Shaping a minibinder for a manganese transport regulator

The target is a manganese transport regulator from Bacillota: MKIGESKEDYLEAAYVLKRQKGYVRNSMLSDYLNYSKASVSVAVRGLLADGYVIKDRYGSIELTEEGRKIAKKIYARHVLLEEFLRRIGVSSETANHDACRMEHTISEESYKKIQELVRKMKEENTLNEEMKLTN

The starting binder has 86 residues in three helices: SLRRRLREAIDRRLGQSFVRLLDEDDDVLDAFFDVYFALKRELEAVASSGSGGADEAAQLRRIWRRLNAAERAAERLARRQQRRRQ

Computed backbone of the complex, before any changes:
Amino acid sequence: MKIGESKEDYLEAAYVLKRQKGYVRNSMLSDYLNYSKASVSVAVRGLLADGYVIKDRYGSIELTEEGRKIAKKIYARHVLLEEFLRRIGVSSETANHDACRMEHTISEESYKKIQELVRKMKEENTLNEEMKLTN
Amino acid sequence: SLRRRLREAIDRRLGQSFVRLLDEDDDVLDAFFDVYFALKRELEAVASSGSGGADEAAQLRRIWRRLNAAERAAERLARRQQRRRQ
Repeated sequence: MKIGESKEDYLEAAYVLKRQKGYVRNSMLSDYLNYSKASVSVAVRGLLADGYVIKDRYGSIELTEEGRKIAKKIYARHVLLEEFLRRIGVSSETANHDACRMEHTISEESYKKIQELVRKMKEENTLNEEMKLTN
Repeated sequence: SLRRRLREAIDRRLGQSFVRLLDEDDDVLDAFFDVYFALKRELEAVASSGSGGADEAAQLRRIWRRLNAAERAAERLARRQQRRRQ
């Protein structure tokens, strides 16, 4: 059975927050995901039981190797889908929002085809044009 | 604002460089992500510090130069991998 969308959200959030802040706490997950503290507490206990996270002595959350694999996969999907959407003209804010929704539900087949398309598009662009587009 | 444009540039170049490095090992991707996340942390620190004027501008330009260097490094890695697989 595929790990649920909610668990994927938590693992991705932990991955991002660890890299952005250096540590991860339940309150940070609650704020980041806009989920209630009660829901976060229940979800974190489930992730602990499933072996996707551990807690240190100070209550900080760390990803296990298994949890990190899932988190990296979902984060990689987010980055690619956001880049694809930007290249077809979607604004950065909307691209980020839509990538967050797509990353959990898109099939591996569709994701791989989008990946192939984006690689072809980037190979046709030059760095000089990218530099001209950054002000 | 310059800070907003730089934040957008970091995110955009992260996505572009990720596409170039899709065939790399996880360790290479992790090192690449670490660089971009470090730049984002530094940018947020500049935004929250309240420093202004020339000092802020110098910090932002330093972040910009490091962003360009990271992108060039990603390009070199991608070209090297293509040659090894030919």

The site is mostly helical. Target residues Y75, A76, V79 and L80 form a hydrophobic patch, flanked by charged side chains including R19, K72, E83, R86 and R119. Every structure and binding effect described here is computed, not measured. Each mutant is compared with the working design, the best so far, and mutations always refer to the binder.

1. What do G15P and F37Q do together? G15 grazes target V79, E83 and R86, while F37 rests against target R19, Q20 and Y75. Result: The mutant badly underperforms in silico, with no reliable placement. Proline may disrupt helix 1, and glutamine sacrifices an aromatic ring, but this pair cannot separate the effects.

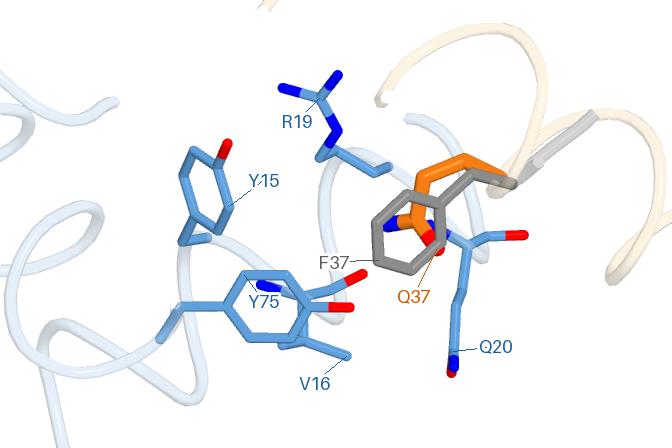
F37Q overlaid on the earlier pose near target R19, Q20 and Y75, with the old side chain gray, the new orange and target residues blue. Here and below, any dashes link polar atoms that lie close in one sampled model; only those that persist from model to model count as bonds in the text.

2. What about Y36R, at a helix 2 position with no steady target contact? Result: Predicted binding diminishes. R36 hydrogen-bonds to target Y75 and forms a salt bridge with target E82, but L14 leaves target V79 and D30 loses its backbone hydrogen bond to target R19. Those losses may outweigh the gains.

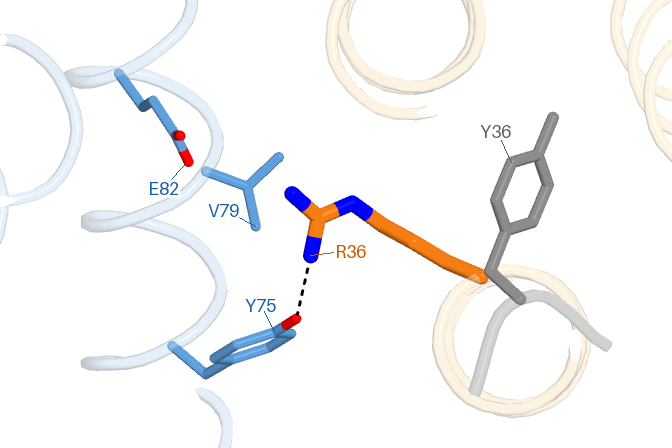
Y36R beside target Y75, V79 and E82.

3. How does D26T fare, replacing a helix 2 aspartate salt-bridged to target K72? Result: It is less likely to bind, by the model. Neutral threonine only brushes the lysine, and new helix 1 contacts with target L127, N128 and M131 apparently fail to compensate.

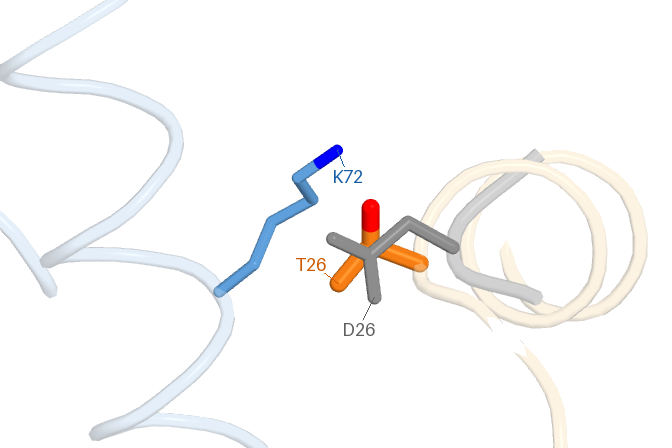
D26T beside target K72.

4. What happens with L14F and G15Y in helix 1? L14 lies against target V79, which G15 also skims. Result: Predicted binding drops sharply, and no dependable pose emerges. Two adjacent rings may crowd this face of the helix, though either alone could be responsible.

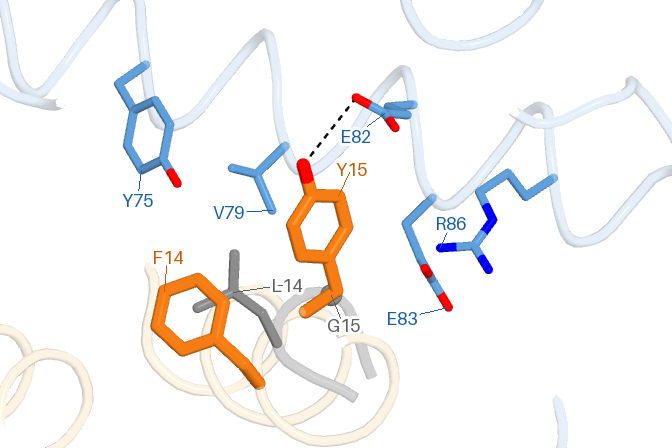
L14F and G15Y near target V79, E83 and R86.

5. What does D23Y do in the loop after helix 1, where aspartate pairs with target R119? Result: The mutant is far less likely to bind, by the model, and its placement is uncertain. Tyrosine cannot supply the negative charge that probably anchors this loop.

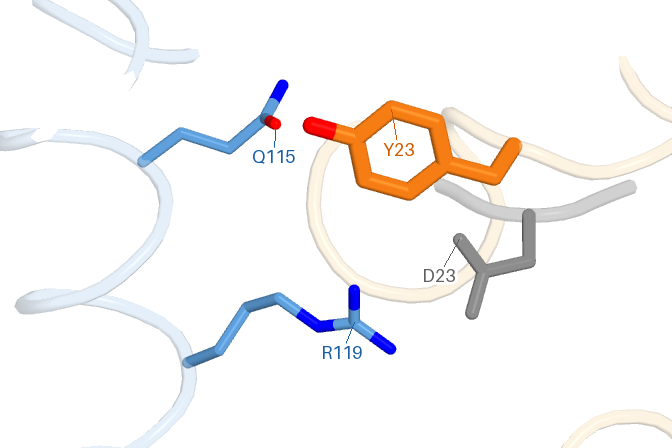
D23Y overlaid on the earlier pose near target Q115 and R119.

6. How do Q16W and W64R fare? Q16, in helix 1, lightly touches target E83 and R87; W64, in helix 3, grazes target T134. Result: The pair underperforms heavily in silico, leaving no trustworthy complex. Added bulk at 16 or lost hydrophobic surface at 64 could explain it.

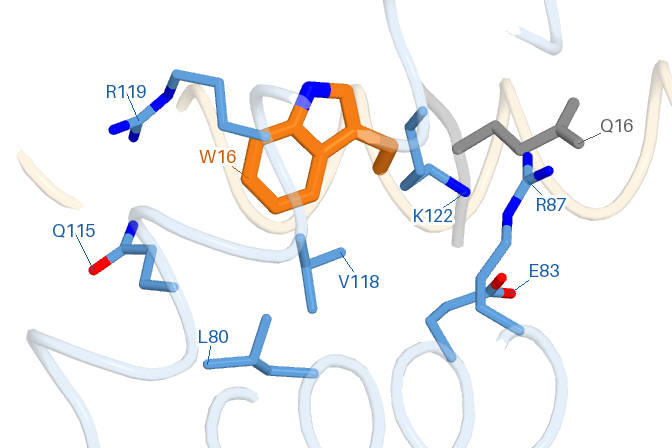
Q16W near target E83, R87 and K122.

7. What does F37Q do alone, replacing the helix 2 ring that meets target R19, Q20 and Y75? Result: Predicted binding falls steeply, again without a reliable pose. This mutation is damaging even without G15P, probably because a polar amide cannot replace phenylalanine's broad packing surface.

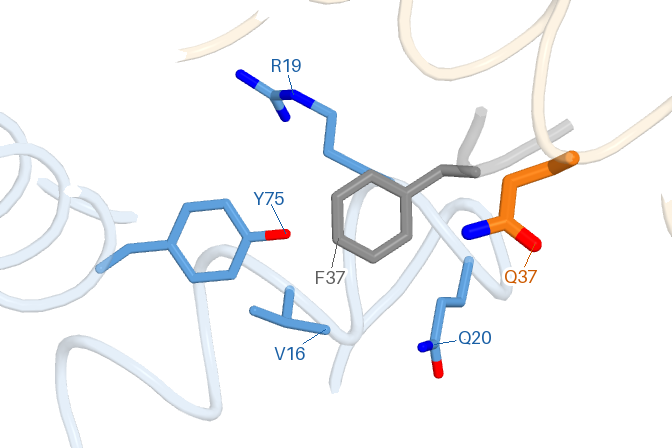
F37Q near target V16, R19, Q20 and Y75.

8. What about L22Y with D30W? Loop residue L22 leans on target Q115 and R119. D30, in helix 2, pairs with target K72 and makes a backbone hydrogen bond to target R19. Result: The model finds binding much less likely and cannot place the binder confidently. A lost salt bridge and crowding by either ring are plausible causes.

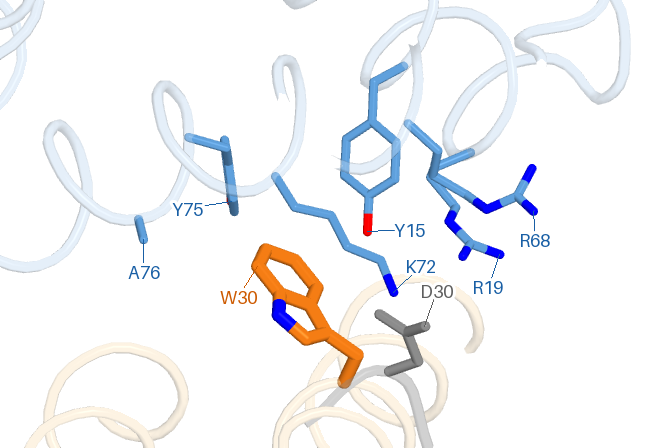
D30W near target R19, K72 and Y75.

9. And L22Y with F37W? These enlarge the residues lying against target Q115 and R119, and target R19, Q20 and Y75, respectively. Result: The mutant underperforms in silico. Either ring may fit poorly, but there is no dependable pose to show which.

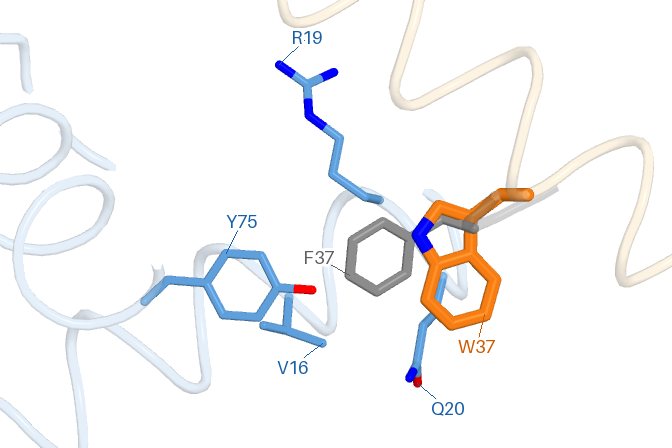
F37W near target R19, Q20 and Y75.

10. What follows from Q16S and R20D in helix 1? Q16 skims target E83 and R87, while R20 has no consistent partner. Result: Predicted binding diminishes. S16 hydrogen-bonds to target R87 and K122, and D20 forms a salt bridge with that lysine. However, the binder shifts, and losing L22's contact with target R119 and D30's bond to target R19 may cancel the gains.

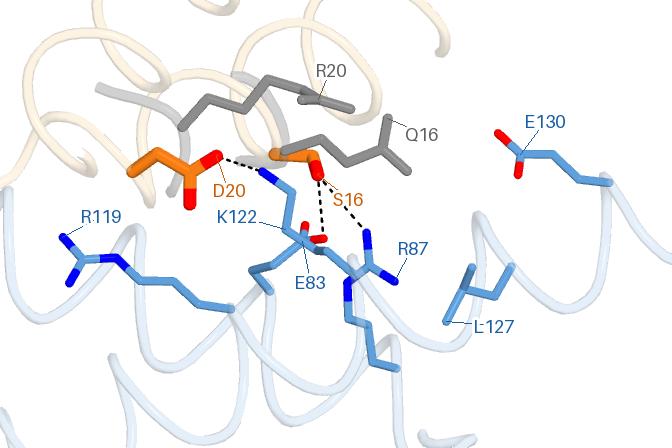
Q16S and R20D near target R87 and K122.

11. How do S17D and F37M fare? S17, in helix 1, has no regular contact; F37 sits against target R19, Q20 and Y75. Result: Modelled binding is greatly diminished, with no settled placement. Flexible methionine may be a poor substitute for a flat ring, although S17D could also contribute.

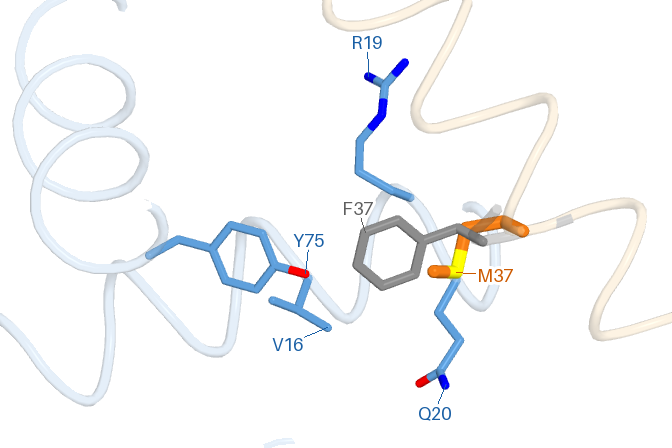
F37M near target R19, Q20 and Y75.

12. What do D11S and F18Y do in helix 1? D11 brushes target R86, and F18 covers target A76, V79 and L80. Result: The mutant outperforms in silico and becomes the working design. Both new residues keep the old contacts, and R12 now rests against target R86. The patch evidently accepts tyrosine, but the contacts do not reveal which mutation helps.

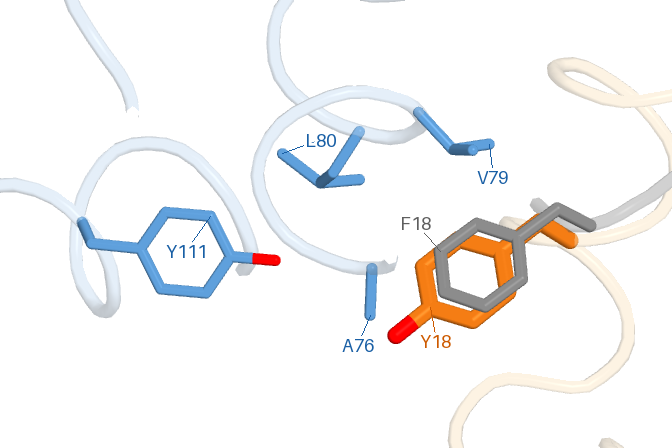
F18Y near target A76, V79, L80 and Y111.

13. What about R12V with L29I? R12, in helix 1, presses against the similarly charged target R86; L29, in helix 2, has no steady contact. Result: The pair is predicted to boost binding and is carried forward. V12 keeps the packing and adds a backbone hydrogen bond to target R86, while I29 remains without a partner. Relief of repulsion is a likely reason, though neither mutation is tested alone.

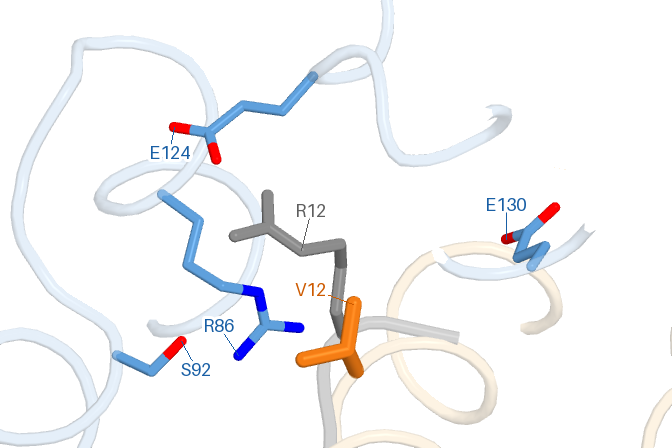
R12V near target R86 and S92.

14. What does E71W do in helix 3, where glutamate sits close to target E130? Result: Binding becomes more likely, by the model, and W71 joins the working design. It only grazes target E123 and N128, but E8, S11 and V12 gain contacts with target S92, R86 and L127, respectively. Removing a repelling charge may matter more than adding the ring.

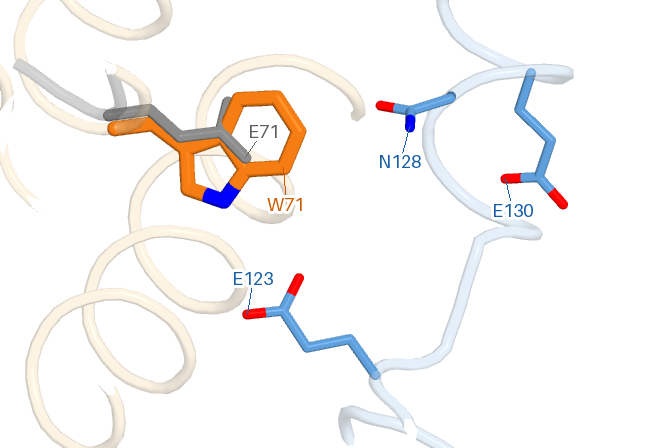
E71W near target E123, N128 and E130.

15. How do L14M and Q16T fare? L14 contacts target V79, and Q16 now lies against target E123 and hydrogen-bonds to the backbone of target E124. Result: The pair underperforms in silico. M14 moves to target Y75, T16 meets target E83 and E123 without that hydrogen bond, and F37 loses target Y15. Altered packing or threonine's shorter reach could be responsible.

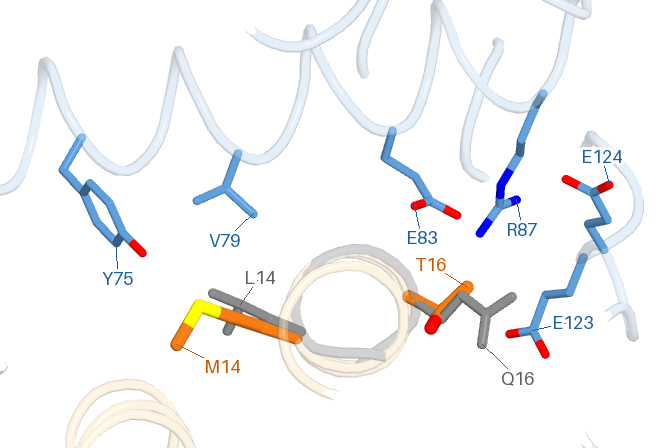
L14M and Q16T near target Y75, V79, E123 and E124.

16. What does Q16S do alone, shortening the side chain that reaches target E123 and E124? Result: Predicted binding plunges, and the pose becomes unreliable. Serine is probably too short to reproduce glutamine's packing and hydrogen bond.

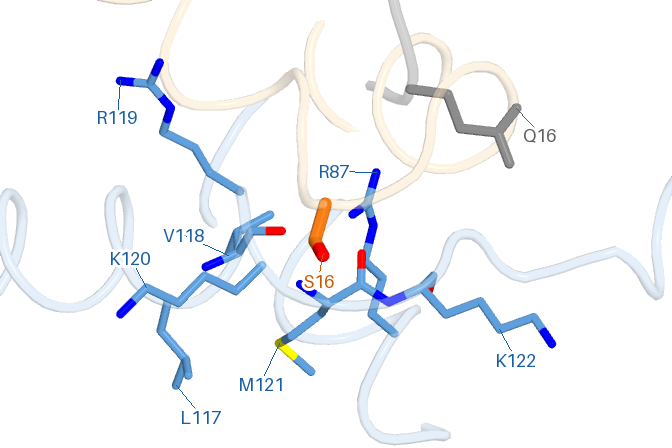
Q16S overlaid on the earlier pose near target R87 and K122.

17. What about L2A, at the start of helix 1, where leucine rests on target T134? Result: The mutant is far less likely to bind, by the model, and lacks a convincing placement. Leucine may secure this end of the helix, though that contact hardly explains so large an effect.

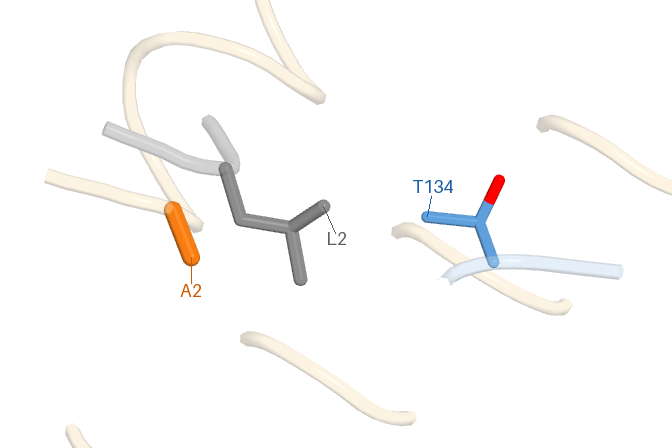
L2A overlaid on the earlier pose near target T134.

18. What happens with Q16D and W71E? Q16 engages target E123 and E124, while W71 skims target E123 and N128. Result: The mutant underperforms severely in silico. D16 pairs with target R87 but sits near the negative target E83, and E71 finds no steady partner. The binder shifts, losing E8's contacts with target S92 and S11's bond to target R86. Added negative charge may suit this region poorly.

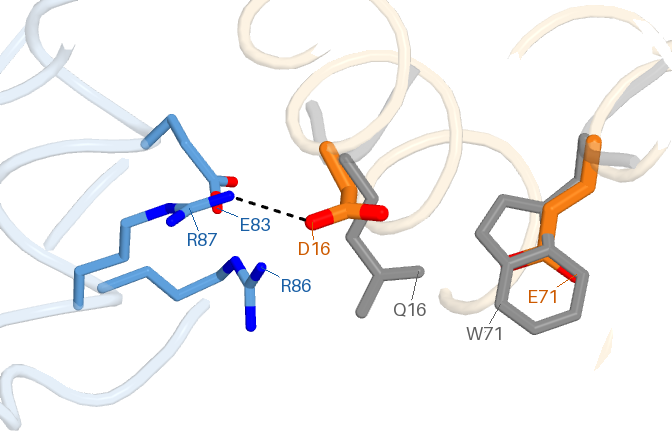
Q16D and W71E, with the old binder overlaid on the new pose, near target E83, R86 and R87.

The best design is mutant 14, which carries D11S, R12V, F18Y, L29I and E71W and far outperforms the start in silico: SLRRRLREAISVRLGQSYVRLLDEDDDVIDAFFDVYFALKRELEAVASSGSGGADEAAQLRRIWRRLNAAWRAAERLARRQQRRRQ

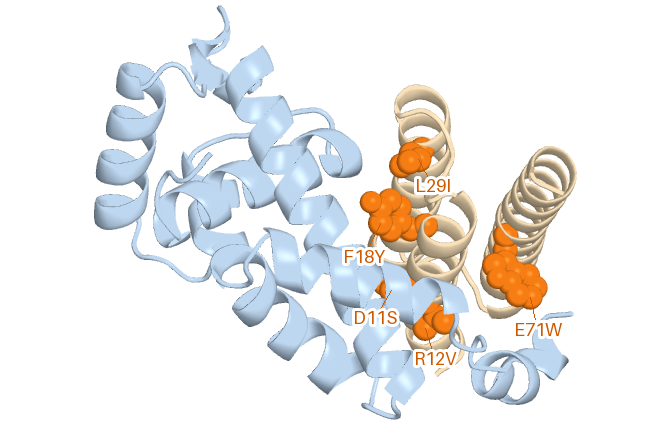
The final complex, with the target pale blue, the binder pale orange and side chains that differ from the start as orange spheres.

The predictions favor a binder with a hydrophobic center: L14 and an aromatic residue at 18 against the patch around target V79, L22 beside target L80, and F33 and F37 against target Y75. Phenylalanine at 37 fares better than every mutant replacing it. Around this center, they favor aspartates at 23, 26, 30 and 34, toward target R119, K72 and R19, along with glutamine's reach at 16 and leucine at 2. Uncharged residues at 12 and 71 appear to suit the surroundings of target R86 and E130.

By the same predictions, avoid placing like charges together, removing the acidic anchors, or adding bulk around positions 14 to 16 and 22, although the evidence on bulk comes from paired mutations. A new salt bridge is not enough by itself: the mutants that gain one while losing existing contacts all underperform in silico.